# Designing a nanobody against a DUF7688 protein

The surface this nanobody covers is built mainly from helices, with an adjoining strand and loops, and it mixes hydrophobic, polar and acidic side chains. It belongs to a DUF7688 domain-containing protein from Bacteroidales, and the sequence shown may be just one domain. All structures and outcomes here are computed predictions, plausible but untested by experiment.

Target sequence: MKTEIRQNGKVILSSTDDISIPMIFKNLCGKNFSGDEYRNYLRTVCRDIGVTTGAIEYYAYNVLIEKATIPEF

Starting nanobody: DVQLVESGGGLVQAGGSLRLSCAASGFTFINPIDYWGRQAPGKGREWVSGIDSSGGTTAYAKSVKGRFTISRDNAKNTLYLQMNNLKPEDTALYYCARIAIRNVNEKYWGQGTQVTVSS

In silico complex, binder last:
Amino acid sequence: MKTEIRQNGKVILSSTDDISIPMIFKNLCGKNFSGDEYRNYLRTVCRDIGVTTGAIEYYAYNVLIEKATIPEF
Amino acid sequence: DVQLVESGGGLVQAGGSLRLSCAASGFTFINPIDYWGRQAPGKGREWVSGIDSSGGTTAYAKSVKGRFTISRDNAKNTLYLQMNNLKPEDTALYYCARIAIRNVNEKYWGQGTQVTVSS
């Protein structure tokens, strides 16, 4: 059972559990942050895992579940 | 080195409440994700709840949603699980876990605290 975060056709993260990737993706969308917190999260996490500005995708079992856009950070 | 220590377990009657704590130390992870899991006698481990470093993003197993609340206190580096309306099927060893985002498949686990719910 595989969940993934992808960008530009590349798998950035994958997990065999069903909660880690959905939680990370929700944060990458900025839903739980305000102001500078979101940009600080992006600088920390996106540089760590190799995500850049632009479209990002959440897949479960090779099915696209949700898309979002990473702003400049 | 890294350490997770659970506490707050015990014996409680059905319908009762307990609050579990998990003290974390020695971690240098940026933006960790924390979990509560449990293992009932004779069963495999199952996840119960997860929370991100901000406390704003949470997840719950269907069997506990609406009854359990995960939270964290970043100043104390402590994770909590408020368990309400406990049922005998909630009886299990409850343990916390922490991961770094870059390696979501490598979890650090605590030793666990026993919760026993009598009917």

Numbering is sequential along each chain rather than by an antibody scheme. Every mutation is made in the binder, whose variable loops are CDR1, CDR2 and CDR3. Each trial starts from, and is compared with, the baseline: the best design so far.

## Trial 1: Ile30 to Asp, Ala59 to Val, Val104 to Ser

What happens when all three loops change at once?

Prediction: Binding is greatly reduced in the model. Originally, Ile30 rests against target Thr44, Ala59 against target Ile19 and Met23, and Val104 against target Ser15 and Ser20. The variant cannot be placed reliably, and no single mutation can be blamed. The starting design remains the baseline.

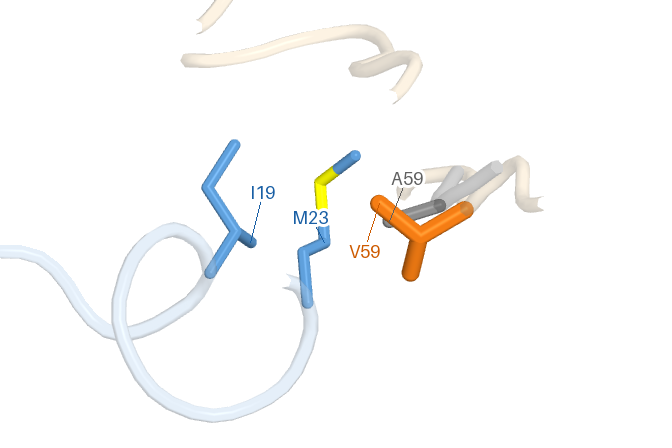
Ala59 to Val, overlaid on the earlier pose, with the old side chain gray, the new one orange, and target Ile19 and Met23 blue. Dashes in these pictures mark polar contacts in a single prediction; only those that persist from model to model count as bonds in the text.

## Trial 2: Val104 to Gly

How does removing this CDR3 side chain affect the design?

Prediction: The variant is far less likely to bind, by the model, and is discarded. It has no dependable pose. Glycine cannot supply valine's packing against target Ser15 and Ser20, and it may also loosen the loop.

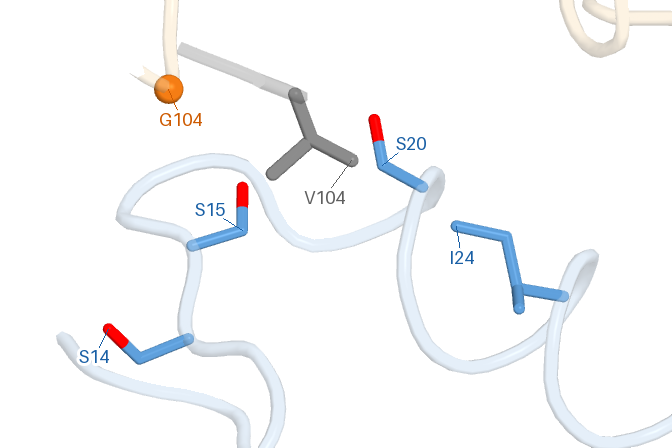
Val104 to Gly, overlaid on the earlier pose, with target Ser14, Ser15, Ser20 and Ile24.

## Trial 3: Ile30 to Val, Gly50 to Glu, Gly56 to Lys

What follows from trimming a CDR1 side chain and putting charges into CDR2?

Prediction: The combination is expected to be severely damaging and is dropped. In the baseline, Ile30 meets target Thr44, while Gly50 and Gly56 graze target Met23 and Asn32, respectively. Long side chains may not fit where the glycines sit, but without a trustworthy pose the cause stays open.

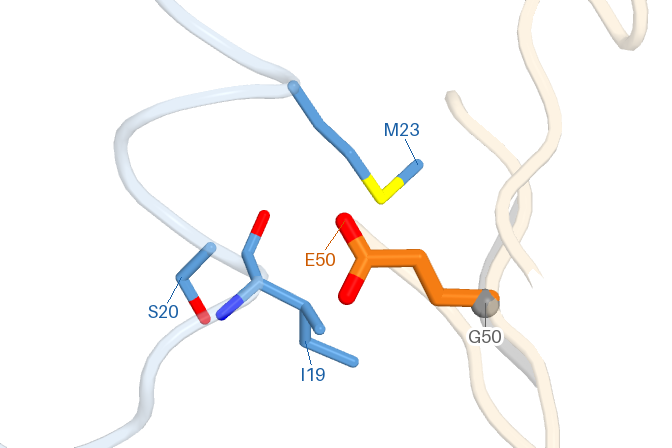
Gly50 to Glu, overlaid on the earlier pose, with target Ile19, Ser20 and Met23.

## Trial 4: Ser54 to Ile, Ile99 to His

How does the binder fare with a more hydrophobic CDR2 and a more polar CDR3?

Prediction: Modelled binding is greatly improved, and this becomes the baseline. Ser54 has no stable partner, whereas Ile54 lies against target Glu37 and Tyr41. His99, like the isoleucine before it, only brushes the target. Binder Lys107 gains a hydrogen bond to target Ser20, while binder Thr57 and Val104 give up some contacts. The new packing at 54 is a plausible cause, though neither mutation is tested alone.

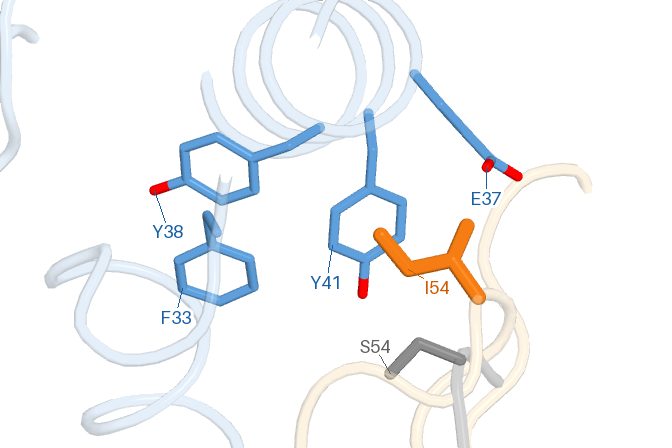
Ser54 to Ile, with target Phe33, Glu37, Tyr38 and Tyr41.

## Trial 5: Ile30 to Arg, Ser53 to Asn, His99 to Ala

What comes of a positive charge in CDR1, an amide in CDR2 and a smaller residue in CDR3?

Prediction: Together they are predicted to be advantageous, and all three carry forward. Ile30 by now only skims target Thr44, whereas Arg30 forms a salt bridge with target Asp48. Binder Asn31 also bonds to that aspartate, while losing some packing. Neither Asn53 nor Ala99 holds a steady contact. Charge pairing may contribute, but its share is not isolated.

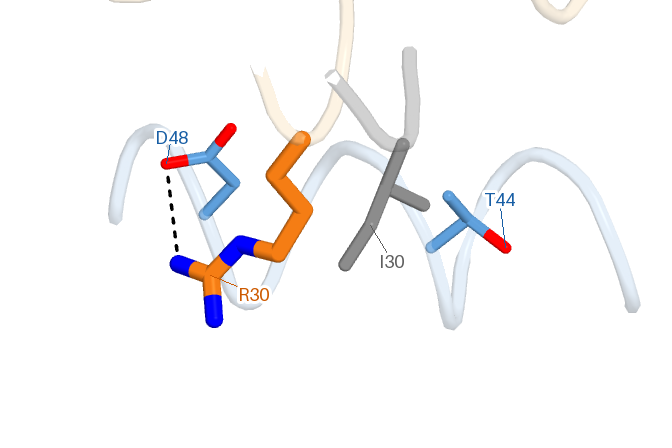
Ile30 to Arg, with target Thr44 and Asp48.

## Trial 6: Asp52 to Leu

Does it matter whether this CDR2 residue is acidic or hydrophobic?

Prediction: Computed binding is essentially unchanged, so the baseline keeps Asp52. Aspartate hydrogen-bonds to target Asn27 and Tyr41 and touches target Met23. Leucine loses the bonds but nestles against target Met23, Ile24 and Asn27, and the backbone of binder Ile54 picks up a bond to that asparagine. The gains may offset the losses.

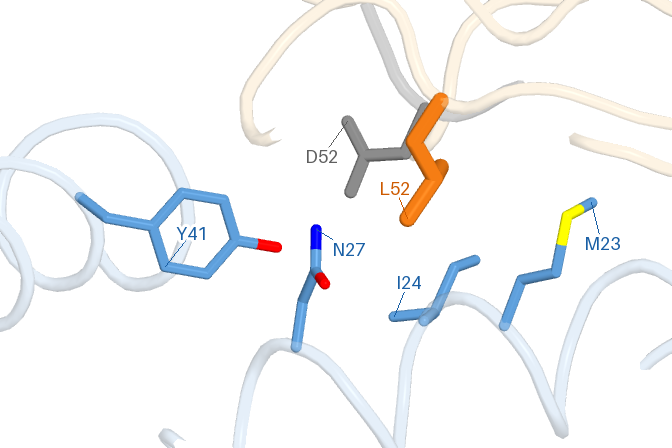
Asp52 to Leu, with target Met23, Ile24, Asn27 and Tyr41.

## Trial 7: Ile51 to Phe, Thr57 to Phe, Lys107 to Asn

What is the effect of adding rings to CDR2 while removing a CDR3 charge?

Prediction: These mutations are expected to diminish binding sharply and are not kept. Asn107 loses lysine's salt bridge to target Asp17. Phe57 lies against target Asn27, Asn32 and Phe33 but cannot make threonine's hydrogen bonds to the asparagines. Position 51 stays marginal to the interface. Either polar loss could be responsible.

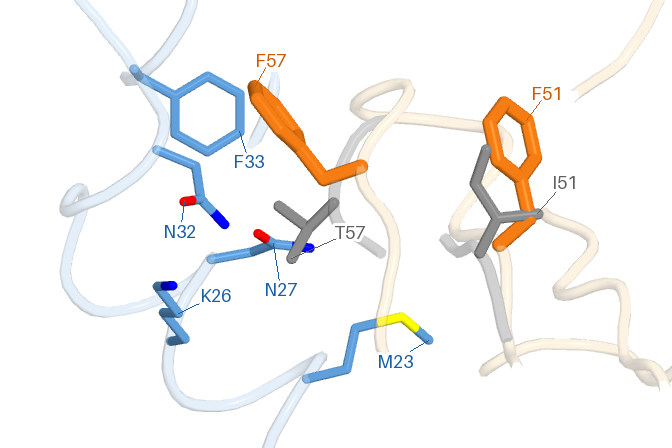
Thr57 to Phe and Ile51 to Phe, with target Met23, Lys26, Asn27, Asn32 and Phe33.

## Trial 8: Tyr35 to Phe, Asp52 to Asn

How are these conservative swaps in CDR1 and CDR2 received?

Prediction: By the model, the pair makes binding far less likely, and the baseline stands. Phe35 still touches target Ile19 but lacks the hydroxyl that bonds to target Ser20. Asn52 keeps the bond to target Asn27 while losing target Tyr41 and Met23. Since position 52 tolerates leucine, the missing hydroxyl is a reasonable but unproven suspect.

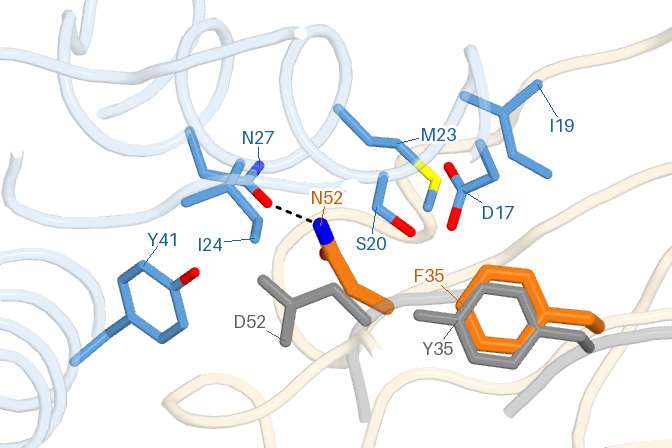
Asp52 to Asn and Tyr35 to Phe, with target residues including Ile19, Ser20, Asn27 and Tyr41.

## Trial 9: Asn105 to Asp

What if this CDR3 amide becomes an acid?

Prediction: The mutation is predicted to be tolerated, without a gain, so Asn105 stays. Asparagine hydrogen-bonds to the backbone of target Ser14 and Thr16. Aspartate loses the former bond, keeps the latter and adds one to target Ser15. That may compensate for bringing a negative charge near target Asp17.

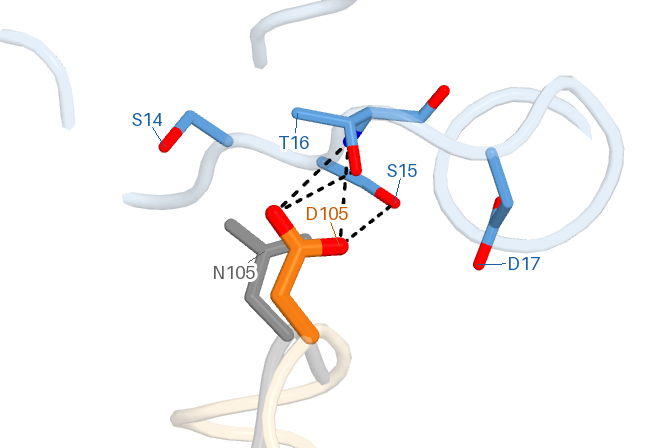
Asn105 to Asp, with target Ser14, Ser15, Thr16 and Asp17.

## Trial 10: Gly55 to Tyr, Ala59 to Asp

What results from enlarging two small CDR2 residues?

Prediction: Modelled binding stays about level, and neither mutation is adopted. Tyr55 packs against target Phe33 and Tyr41, which glycine hardly reaches. Asp59 keeps alanine's contact with target Met23, adds target Ile19 and forms a salt bridge with target Lys26. Contacts lost elsewhere, from binder Asp52 to target Tyr41 and binder Ile101 to target Ile49, may cancel these gains.

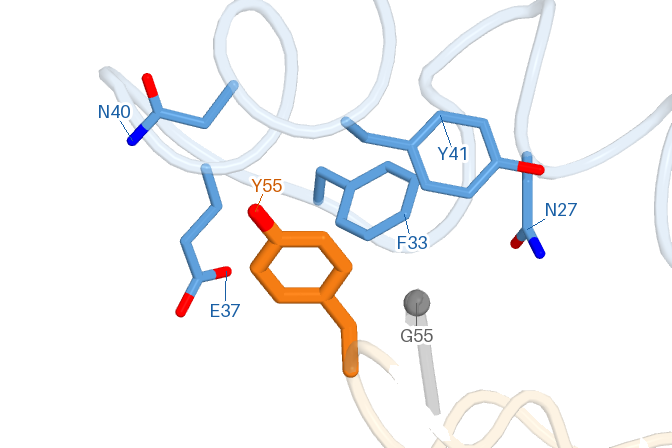
Gly55 to Tyr, with target Asn27, Phe33, Glu37, Asn40 and Tyr41.

## Trial 11: Ile101 to Phe

How does an aromatic ring compare with a branched chain here in CDR3?

Prediction: Phenylalanine is predicted to boost binding and joins the baseline. It retains isoleucine's contacts with target Ile24 and Val45 and trades target Ile49 for Asn27. Among other adjustments, binder Asn53 bonds to target Asn27 and binder Asn31 regains target Val45. The broader side chain may fill this largely hydrophobic patch better.

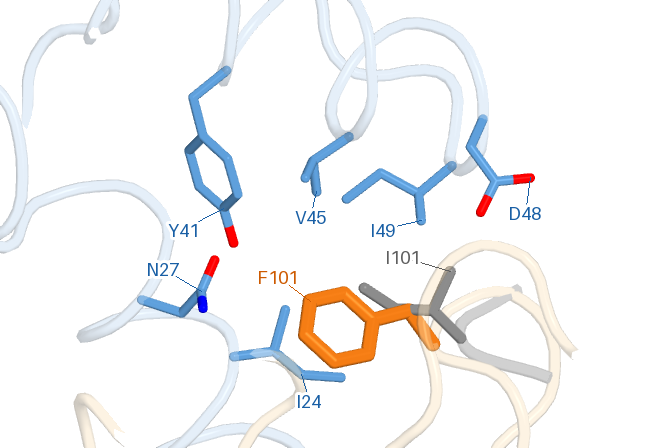
Ile101 to Phe, with target Ile24, Asn27, Tyr41, Val45, Asp48 and Ile49.

## Trial 12: Asn31 to Ser, Asp52 to Leu

What happens when leucine at 52 accompanies a shorter CDR1 residue?

Prediction: Expected binding falls steeply, and the pair is rejected. Asn31 leans on target Val45 and hydrogen-bonds to target Asp48, whereas serine scarcely reaches the surface. Leu52 packs as in trial 6. Its tolerance there points toward the loss of Asn31, although the baseline has since changed.

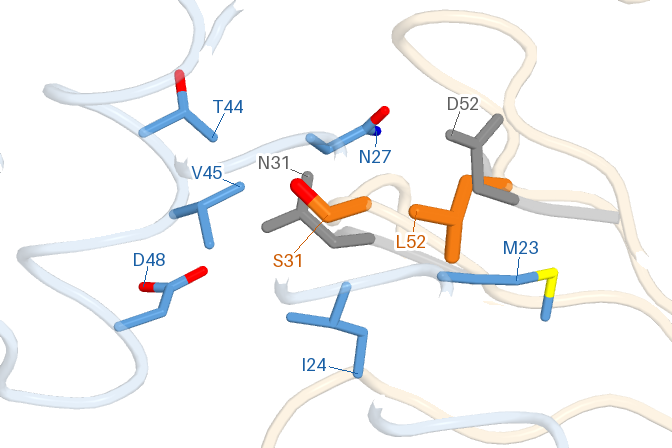
Asp52 to Leu and Asn31 to Ser, with target Met23, Ile24, Asn27, Thr44, Val45 and Asp48.

## Trial 13: Ile51 to Met, Asp52 to Tyr

How does CDR2 respond to a flexible chain beside a large ring?

Prediction: This variant is less likely to bind, by the model, so the baseline holds. Position 51 still only grazes target Met23. Tyr52 replaces aspartate's bond to target Asn27 with broad packing and a bond to target Tyr41. However, binder Arg30 and Asn31 lose contacts around target Asp48, suggesting that the gains come at CDR1's expense.

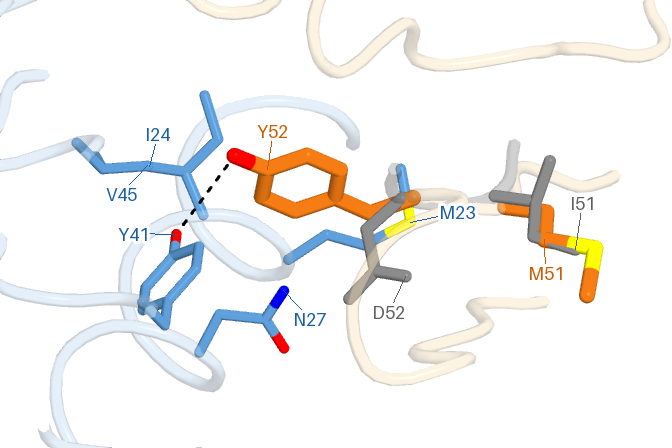
Asp52 to Tyr and Ile51 to Met, with target Met23, Ile24, Asn27, Tyr41 and Val45.

## Trial 14: Ile33 to Leu, Arg102 to Ser

What do an isomer swap in CDR1 and a small neutral residue in CDR3 do together?

Prediction: They are predicted to be highly damaging and are set aside. The binder shifts on the target, with Leu33 meeting target Ile24 instead of Ser20 and Met23. Ser102 cannot maintain arginine's salt bridge to target Asp48. Altered packing and lost charge could both contribute.

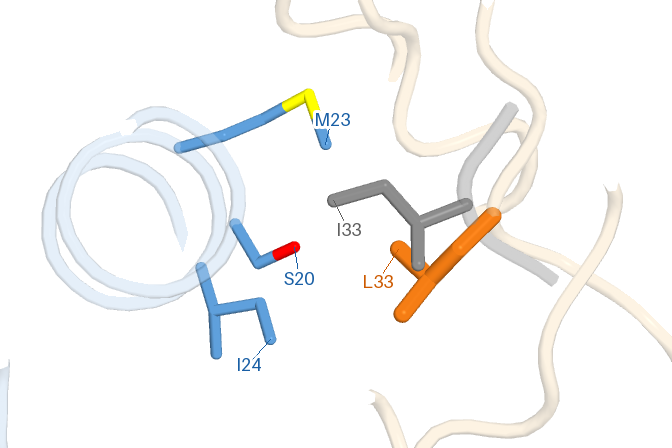
Ile33 to Leu, with target Ser20, Met23 and Ile24.

## Trial 15: Arg102 to Met

What if position 102 stays long but becomes neutral?

Prediction: Computed binding is strongly reduced, and Arg102 is retained. Methionine finds target Ile49 but gives up the salt bridge to target Asp48, while binder Arg30 and Asn31 lose packing. This single mutation suggests that hydrophobic contact cannot replace the charge pair.

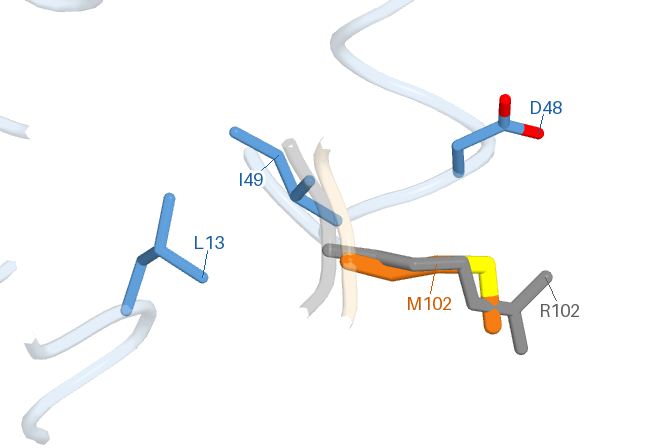
Arg102 to Met, with target Leu13, Asp48 and Ile49.

## Trial 16: Gly50 to Phe, Ala59 to Tyr, Asn105 to Phe

How do added aromatic rings across CDR2 and CDR3 fare?

Prediction: The model makes this variant much less likely to bind, and it goes no further. Its placement is uncertain. Rings at 50 and 59 might crowd target Met23, which the original small residues adjoin, and phenylalanine cannot reproduce Asn105's side-chain hydrogen bonding.

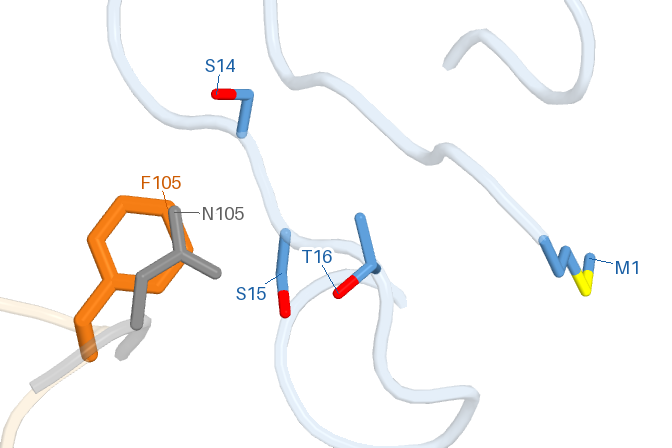
Asn105 to Phe, with target Met1, Ser14, Ser15 and Thr16.

## Trial 17: Asn53 to Ser, Asn105 to Asp

What follows when position 53 reverts and position 105 turns acidic?

Prediction: The pair is expected to diminish binding greatly, leaving the baseline in place. Asn53 now hydrogen-bonds to target Asn27 and Tyr41, and serine holds neither. Asp105 again loses the backbone bond to target Ser14 and sits near the like-charged target Asp17. Its earlier tolerance hints that Asn53 matters, but that tolerance may not transfer to this baseline.

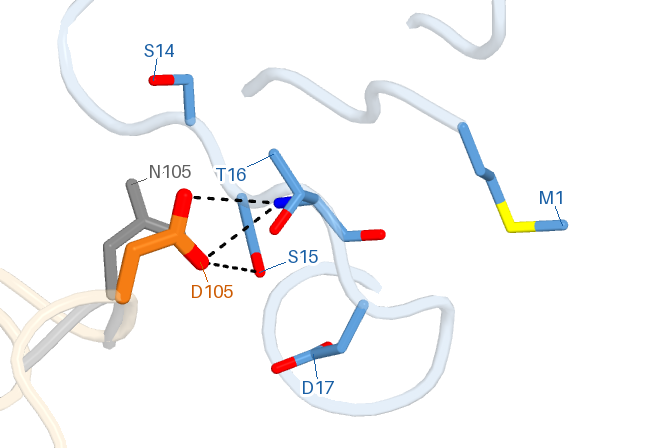
Asn105 to Asp, with target Met1, Ser14, Ser15, Thr16 and Asp17.

## Trial 18: Asn53 to Val, Asn105 to Leu

What if the same asparagines become hydrophobic?

Prediction: A large reduction in binding is computed, and neither mutation is kept. No reliable pose emerges. These side chains cannot hydrogen-bond, so losing the links from position 53 to target Asn27 and Tyr41, and from 105 to target Ser14 and Thr16, is a plausible explanation.

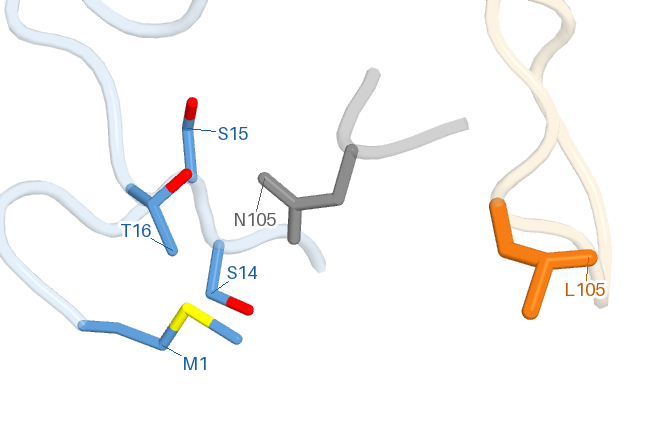
Asn105 to Leu, overlaid on the earlier pose, with target Met1, Ser14, Ser15 and Thr16.

## The resulting design

The best design is the one from trial 11, which the model finds far more likely to bind than the start. It carries Ile30 to Arg, Ser53 to Asn, Ser54 to Ile, Ile99 to Ala and Ile101 to Phe, and its interface is predicted with confidence.

Final nanobody: DVQLVESGGGLVQAGGSLRLSCAASGFTFRNPIDYWGRQAPGKGREWVSGIDNIGGTTAYAKSVKGRFTISRDNAKNTLYLQMNNLKPEDTALYYCARAAFRNVNEKYWGQGTQVTVSS

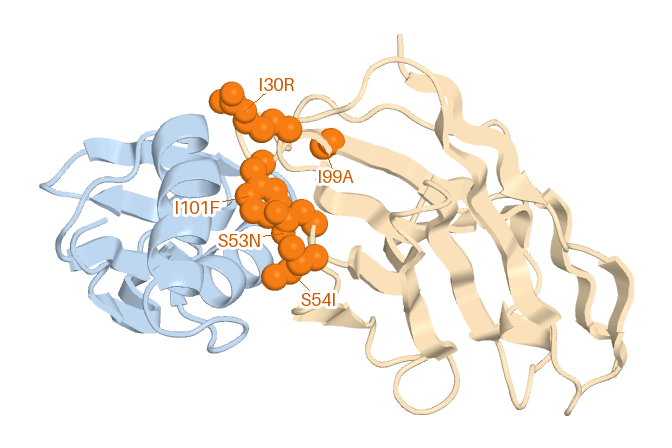
The final complex, with the target pale blue, the binder pale orange and side chains that differ from the start as orange spheres.

## What this target wants from a binder

The predictions favor hydrophobic packing supported by specific polar contacts. Single mutations give the clearest evidence, in CDR3: phenylalanine at 101 against target Ile24 and Val45, arginine at 102 paired with target Asp48, and valine at 104 against target Ser15 and Ser20.

Combined mutations give less certain support to the rest. In CDR1, the model favors Arg30 and Asn31 near target Asp48, Ile33 on target Met23, and the Tyr35 hydroxyl at target Ser20. In CDR2, it favors an amide at 53 for target Asn27 and Tyr41, and a hydrophobic residue at 54 beside target Phe33 and Tyr41. It also favors a hydrogen-bonding residue at binder position 105 along the target backbone, and a positive charge at 107 opposite target Asp17.

The predictions argue against glycine at 104 or removing the charge at 102 and, more tentatively, against bulky residues at 50, an aromatic at 57 or hydrophobic residues at 105. Binder positions 52, 55 and 59 accept some changes, but extra contacts there bring no predicted gain.